# Mutating a nanobody against the YcgL domain protein DIW64_02940

The target was DIW64_02940, a YcgL domain-containing protein from Cellvibrionaceae, possibly represented here by just one domain.

Target sequence: MKIICEIYRSPKEEGMYLYVKKEEGLSKVPQELLNMFGRPQQAMVLLLTPGKKLAHASVEKVAESLEEKGFYLQLPPRNERDPEAERLRALNSKLSGN

Its site centred on a largely hydrophobic strand, Q42 through L48. Nearby lay strand residues K2, I4 and E6 and loop residues K22, K52, K53 and L54. The binder was a 124-residue nanobody, numbered sequentially rather than by an antibody scheme.

Starting nanobody: QVQLQESGGGLVQTGGSLRLSCKASGRTFGLNLEAWSRQAPGKQREFVASILPEDSAAYYSGSVKGRFTVSRDNAKETVYLQMNDLKPEDSAVYYCAAGNDDLYLDQLGKFEYWGRGTQVTVSS

Computed backbone of the complex, before any changes:
């Protein structure tokens, strides 16, 4: 498994990153999610390979999400003082369950 | 220990083409990712292109995509940058880089080895 990922940073939330496949870009990201994420700011490009260690996610989970949905949302730790981030967490959970 | 040597720079007219070479020497065993960067006077060094191990697939910055092609000749231990449709804003010192085990394709701080650079000047 080798996937070239574009990784975007959220202008609204520190520690929040959106992964997409380079070939598809943001095309498969639901608009409601993008509205909550804010204007994506490209941060880096990563070759995702088996055994790669990511700081806050498993490579396998990211790869599965990219193949199934076309995106993976990395969320910061839960913070009840940030209701906007918690609404996005709820949306993301609904999208992953569906 | 790895040493990288760029060559092929020079003066070329707008719309012209130039091919840069990056020859690796020394201990090249274990090199995973190679890249090109460039730095114009008064600007920060910027990512240009990288070439992936094994399958020689490439990633390009938006400013050069469609005009530049990176390739690899393993028998010669050389990476090339073919630059077509050159513009004055492409004028810079071009640097070859290698030794990126993290495989962040565009993060210049992840490359361990760097060449001394070759000057490309595009006249209007």
């Amino acid at each position: 498994m080798k996937i070239i990922c574009e990784i975007y940073r959220s202008p609204k939330e520190e520690g929040m990153y959106l992964y997409v496949k380079k070939e598809e870009g943001l095309s498969k990201v639901p608009q409601e999610l993008l509205n909550m994420f804010g204007r994506p700011q490209q941060a880096m490009v990563l070759l995702l390979t088996p055994g790669k260690k990511l700081a806050h996610a498993s490579v396998e989970k990211v790869a599965e999400s990219l193949e199934e949905k076309g995106f993976y949302l990395q969320l910061p730790p839960r913070n009840e003082r940030d209701p906007e981030a918690e609404r996005l967490r709820a949306l993301n959970s609904k999208l992953s369950g569906n | 220990q790895v040493q990288l040597q760029e060559s092929g720079g020079g003066l070329v007219q707008t719309g012209g083409s130039l091919r840069l070479s990056c020859k690796a020497s020394g201990r090249t065993f274990g090199l995973n990712l190679e890249a090109w960067s460039r730095q114009a006077p008064g600007k920060q060094r910027e990512f240009v292109a990288s070439i992936l191990p094994e399958d020689s697939a490439a990633y390009y910055s938006g400013s050069v995509k469609g005009r530049f092609t990176v390739s690899r000749d393993n028998a010669k231990e050389t990476v090339y940058l073919q630059m077509n449709d050159l513009k004055p804003e492409d004028s810079a010192v071009y640097y070859c880089a290698a030794g990126n085990d993290d495989l962040y394709l565009d993060q210049l701080g992840k490359f361990e080895y760097w060449g001394r650079g070759t000057q490309v000047t595009v006249s209007s």

Every structure and binding outcome described here came from prediction, not measurement.

Initially, the nanobody's CDR3 lay along the target strand, with binder L103 and L105 forming backbone hydrogen bonds to target L47 and V45. From CDR2, Y59 touched target K22, Q42 and V45. Each candidate was compared with the parent sequence, meaning the best design up to that point.

## E112D

At first pass, E112D seemed neutral for predicted binding. Neither glutamate nor the shorter aspartate at this CDR3 position made steady contact with the target, so there was probably little to gain or lose. The parent sequence was kept.

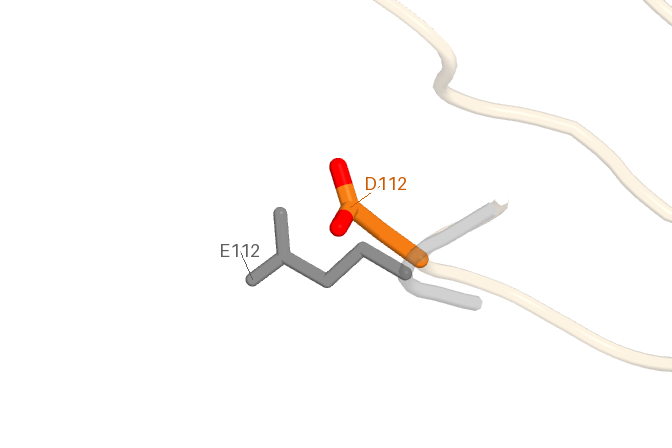
E112D is shown with no target residue close enough to draw; in the close-ups, old side chains are gray, new ones orange and target residues blue. Here and below, any dashes link polar atoms that lie close in one sampled model; some don't hold up in repeat predictions, and the text doesn't count them.

## E54D

The modelled interface for E54D was about as good as that of the parent sequence. In CDR2, E54 formed a salt bridge with target K2, and aspartate preserved it despite being one carbon shorter. Either acid apparently could reach the flexible lysine. E54 stayed.

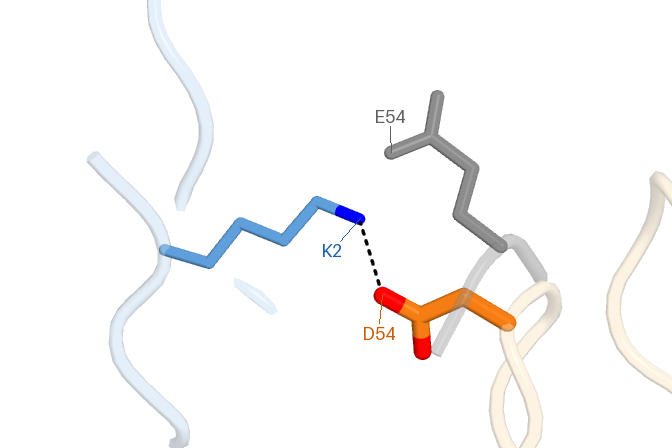
E54D is shown beside target K2.

## L105V

The L105V candidate was predicted to bind more weakly than the parent sequence and was dropped. L105 in CDR3 had packed against target V45 while pairing with its backbone. The candidate could not be placed reliably, but valine, shorter and branched nearer the backbone, may have filled this hydrophobic spot less well.

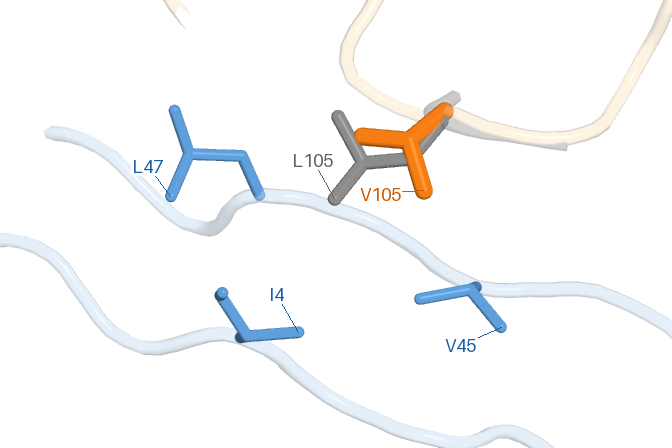
L105V is overlaid on the parent's pose, with target I4, V45 and L47.

## D102N

Against the parent sequence, D102N was predicted to make a poorer binder. The backbone of CDR3 residue D102 had hydrogen-bonded to target K52, and the candidate's binding position was uncertain. Asparagine keeps aspartate's shape without its charge, suggesting that a negative charge helped beside this lysine-rich loop. D102 was retained.

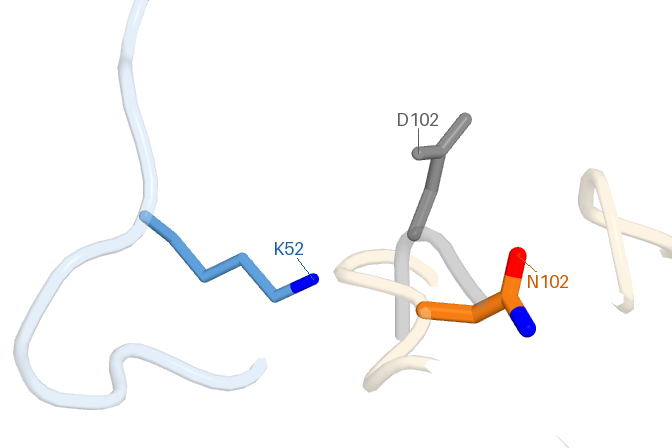
D102N is shown beside target K52.

## E54W

For E54W, computed binding was lower, and the mutation was discarded. Tryptophan could not reproduce the glutamate's salt bridge with target K2, and no dependable model of the complex emerged. Its bulk may have mattered as much as the missing charge.

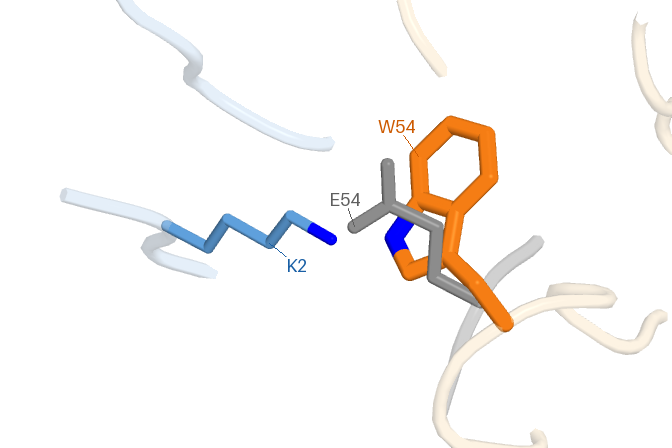
E54W is overlaid on the parent's pose, near target K2.

## L52F + P53L + Y104F

L52F + P53L + Y104F appeared to hurt predicted binding. In CDR2, binder L52 had rested on target L47, while P53 had no steady contact. In CDR3, Y104 had packed against target M44 and L46. The candidate enlarged one side chain, removed a rigid proline and deleted a hydroxyl all at once, and gave no trustworthy pose, so no single mutation could be blamed. None was kept.

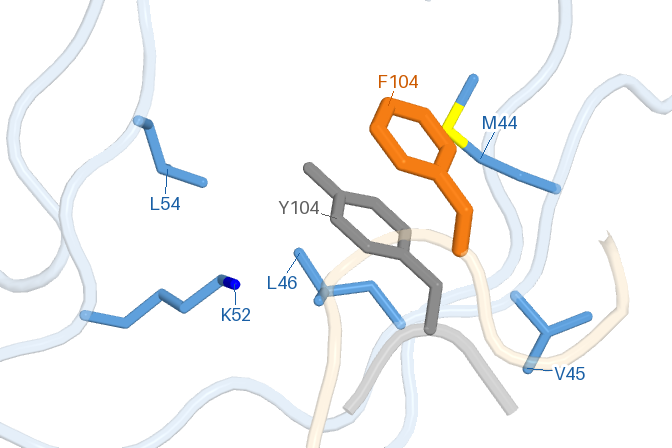
Y104F is overlaid on the parent's pose, with target M44, V45, L46, K52 and L54.

## L52E

The predicted interface for L52E was worse than that of the parent sequence. A carboxylate replaced the leucine lying against target L47. Although the resulting arrangement was unresolved, a charge against a hydrophobic surface would plausibly be costly, since it must shed water without finding a partner. Leucine stayed.

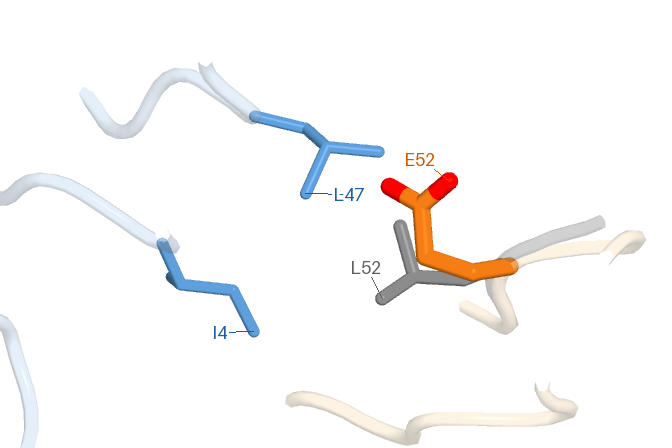
L52E is overlaid on the parent's pose, near target I4 and L47.

## G109N

The G109N candidate was predicted to bind far more strongly and became the parent sequence. Neither residue at this CDR3 position touched the target steadily, yet contacts shifted elsewhere. Binder D101 gained a salt bridge with target K52, and L103 packed against target L46 and K52 instead of L47. The salt bridge from E54 to target K2 and the backbone hydrogen bond from D102 to target K52 disappeared.

Replacing a flexible glycine may have steadied the loop in a favorable shape, though the contacts alone did not establish why the gain was so large.

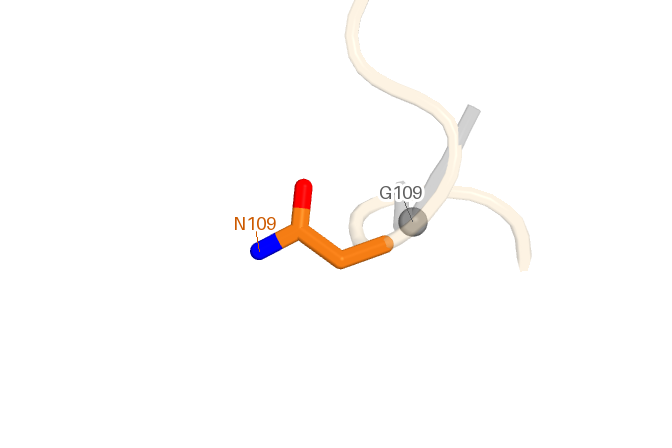
G109N is shown with no target residue close enough to draw.

## Y104M

Against the new parent sequence, Y104M was predicted to leave a much poorer binder and was rejected. The tyrosine had covered target M44 and L46, whereas the methionine candidate lacked a convincing placement. Hydrophobicity alone seemed insufficient: a flexible chain probably could not replace the ring's broad, rigid face.

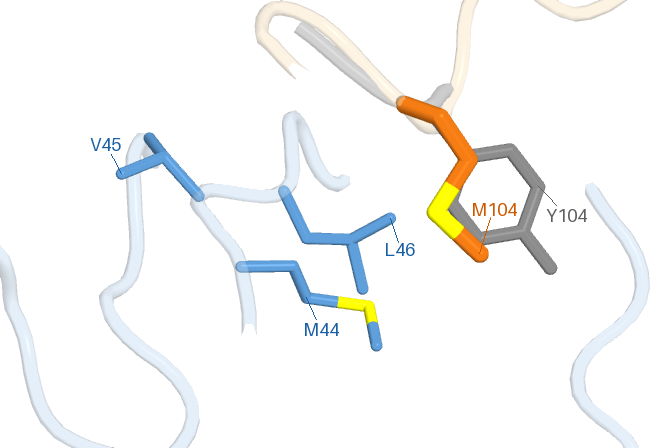
Y104M is shown with target M44, V45 and L46.

## E54D on the G109N background

For E54D in this background, computed binding held roughly steady. E54 no longer had a consistent target contact, and aspartate restored the salt bridge with target K2. Regaining it without benefit suggested that this pairing contributed little. The parent sequence was unchanged.

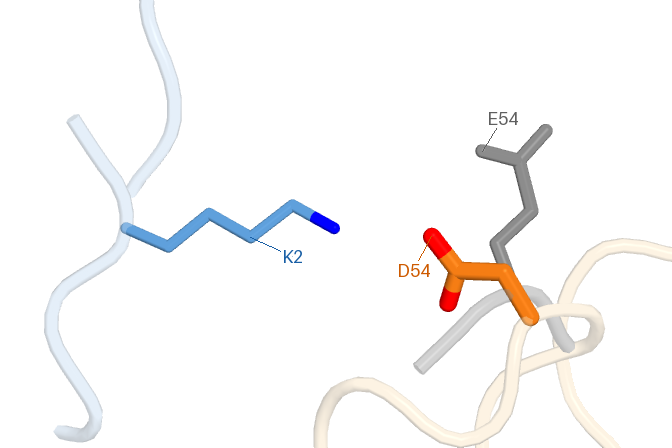
E54D is shown in the G109N background beside target K2.

## A57T

A57T appeared to help predicted binding greatly and was carried forward. The CDR2 alanine had made no steady contact, but threonine both packed against target K2 and hydrogen-bonded to it. Its methyl and hydroxyl groups plausibly suited a lysine, which has a hydrocarbon stem and a polar tip. Nearby, binder Y59 gained a hydrogen bond to target E6, while D101 lost its salt bridge with target K52.

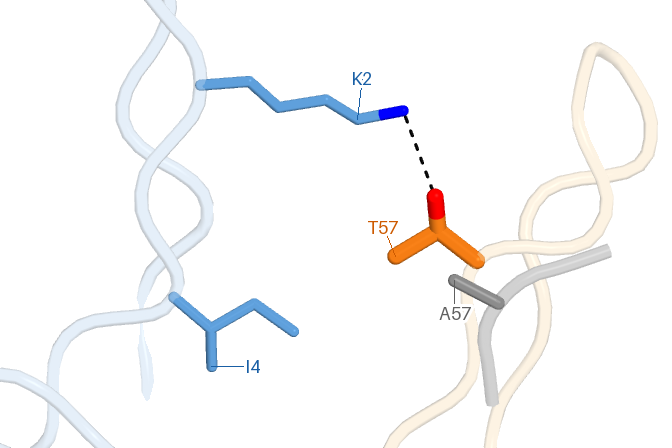
A57T is shown with target K2 and I4.

## L31I + G99A + L103F

The modelled interface for L31I + G99A + L103F was better, and this candidate became the parent sequence. Position 31 in CDR1 and position 99 in CDR3 had no steady target contact before or after. At 103, leucine had packed against target L46 and K52; phenylalanine also reached L47, K53 and L54, keeping the backbone hydrogen bond to L47. Binder D101 regained its salt bridge with target K52, and D102 settled against target L47.

The ring's wider coverage was a plausible explanation, but the three mutations were not tested separately.

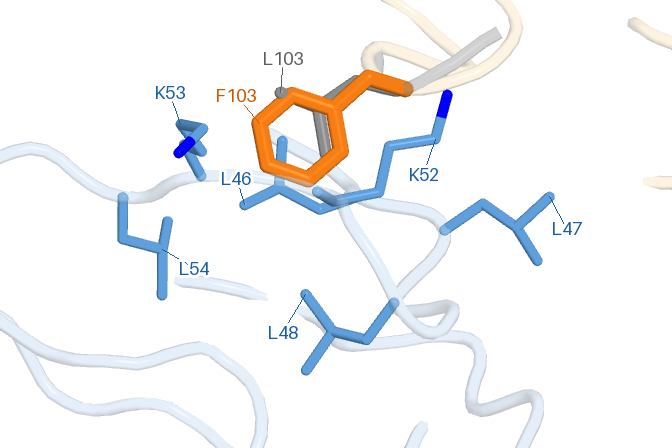
L103F is shown with target L46, L47, L48, K52, K53 and L54.

## F103Y + D106M + Q107W

The F103Y + D106M + Q107W candidate was predicted to bind far more weakly and was set aside. Besides adding a hydroxyl to the ring at 103, it replaced two polar CDR3 residues with larger, hydrophobic ones. D106 and Q107 had both touched target M44 and hydrogen-bonded to the backbone of target V45 and A43, respectively. Those bonds may have suffered, but with no reliable pose and three mutations, the cause remained open.

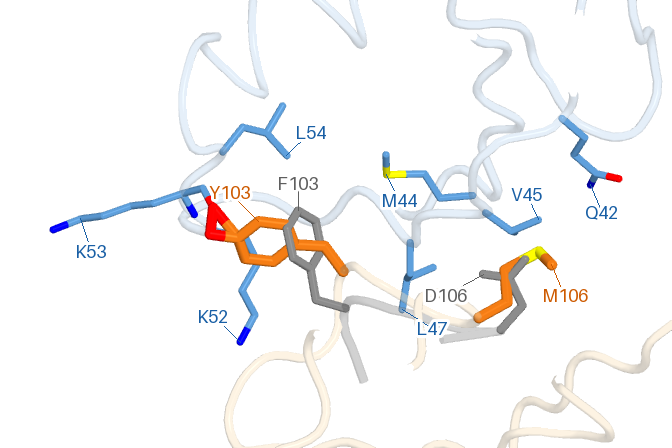
F103Y and D106M are shown with target Q42, M44, V45, L47, K52, K53 and L54.

## D102N + F103Y + Y104K

Against the parent sequence, D102N + F103Y + Y104K was predicted to make a far poorer binder and was also dropped. By now D102 formed a salt bridge with target K52, which asparagine could not supply. The ring at 103 became more polar, and lysine put a positive charge where Y104 had covered target M44 and L46. Any of these could have contributed, and the complex was not modelled with confidence.

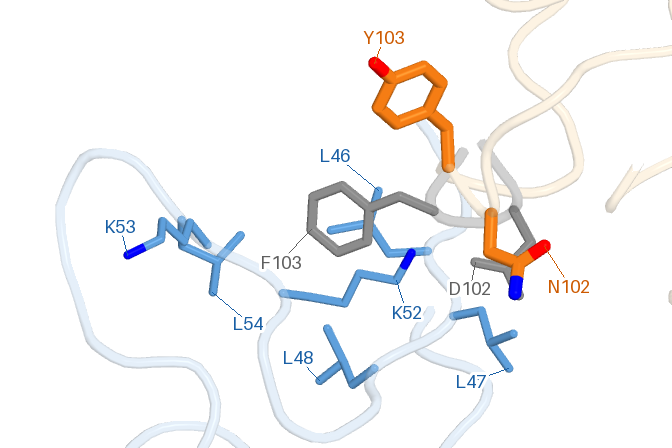
F103Y and D102N are overlaid on the parent's pose, with target L46, L47, L48, K52, K53 and L54.

## F103Y

For F103Y alone, computed binding was much lower, so phenylalanine stayed. Tyrosine kept the backbone bond to target L47 and the packing against L46 and K52, but stopped packing against L47, K53 and L54. A new hydrogen bond to the target K53 backbone and a restored salt bridge from E54 to target K2 did not compensate. The hydroxyl probably pushed the ring out of a snug fit, and this mutation could by itself have accounted for the two preceding losses.

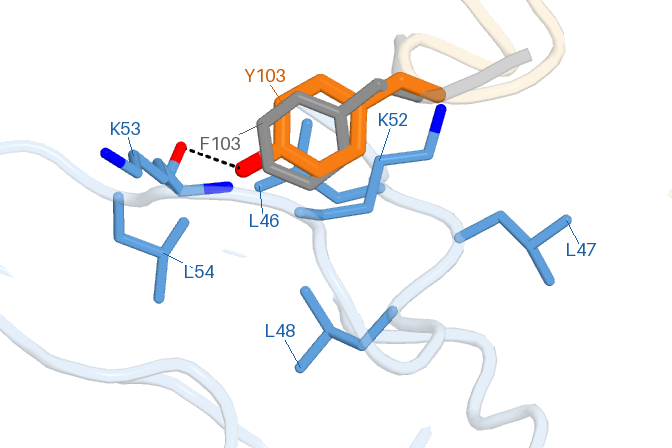
F103Y is shown with target L46, L47, L48, K52, K53 and L54.

## F103S

F103S appeared to hurt predicted binding and was not adopted. Serine kept the backbone bond to target L47, but its packing shrank to K52, to which it also hydrogen-bonded. Binder D101 lost its salt bridge with target K52, and L105 lost contact with target L46. The decline was milder than with tyrosine, hinting that underfilling this spot cost less than a poorly fitting ring.

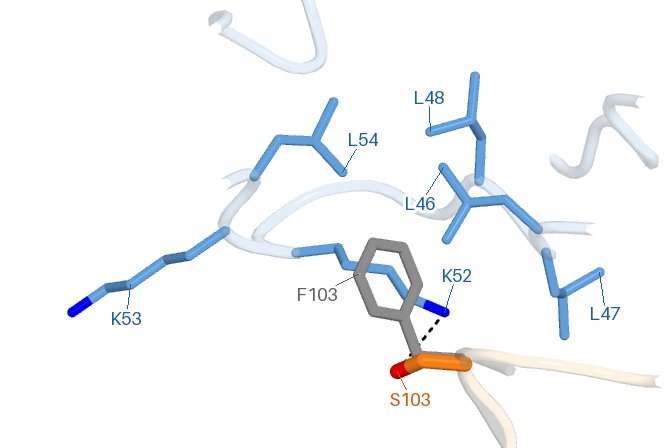
F103S is shown with target L46, L47, L48, K52, K53 and L54.

## D102P

The predicted interface for D102P was far worse, and the parent sequence was kept. Proline still touched target L47 but gave up the salt bridge with K52. Binder Y59 also lost its hydrogen bond to target E6, although E54 paired with target K2 again. As with asparagine, the missing charge was a likely factor, and proline may additionally have strained the loop.

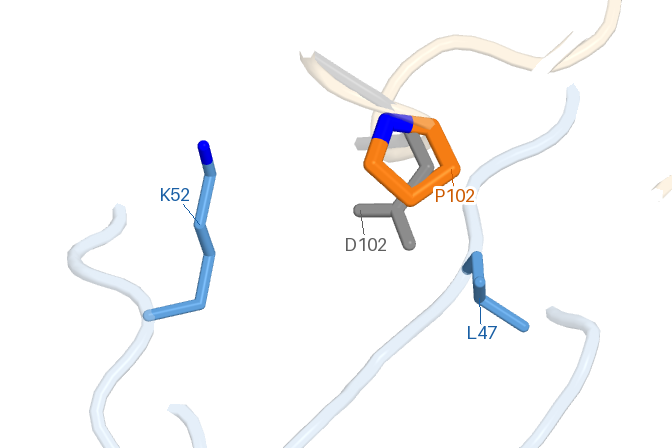
D102P is shown with target L47 and K52.

## The resulting design

The best design carried L31I + A57T + G99A + L103F + G109N and was predicted to bind far better than the starting nanobody, with a confidently modelled interface.

Final nanobody: QVQLQESGGGLVQTGGSLRLSCKASGRTFGINLEAWSRQAPGKQREFVASILPEDSTAYYSGSVKGRFTVSRDNAKETVYLQMNDLKPEDSAVYYCAAANDDFYLDQLNKFEYWGRGTQVTVSS

In the final model, target K2 formed a salt bridge with binder D55 and showed no steady contact with T57, leaving the threonine's exact role uncertain.

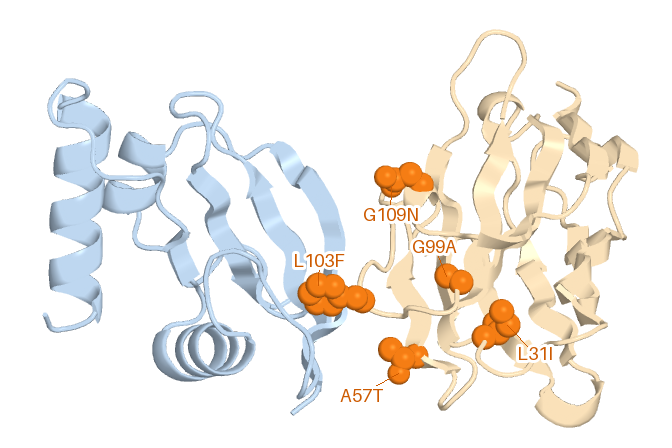
The final complex is shown with the target in pale blue, the binder in pale orange and side chains that differ from the start as orange spheres.

## What this target wants from a binder

The predictions favored a CDR3 paired backbone to backbone with target V45 and L47 and lined with well-fitted hydrophobic side chains. Phenylalanine at 103 lay between the target's strand and its K52–L54 loop, tyrosine at 104 covered target M44 and L46, and leucine at 105 met target I4, V45, L46 and L47. Around this core, aspartates at 101 and 102 paired with target K52, while D106 and Q107 bonded to the strand's backbone.

In CDR2, the models favored leucine at 52 against target L47 and threonine over alanine at 57. Y59, never mutated, reached target I4, E6, K22, Q42 and V45. Asparagine was strongly preferred to glycine at 109 despite making no steady contact, and either acid served at 54 and 112.

The predictions argued against a charge at 52, tryptophan at 54, losing the acid at 102, tyrosine or serine at 103, methionine at 104 and valine at 105. Above all, they favored preserving the close hydrophobic fit over trading it for an extra hydrogen bond or salt bridge.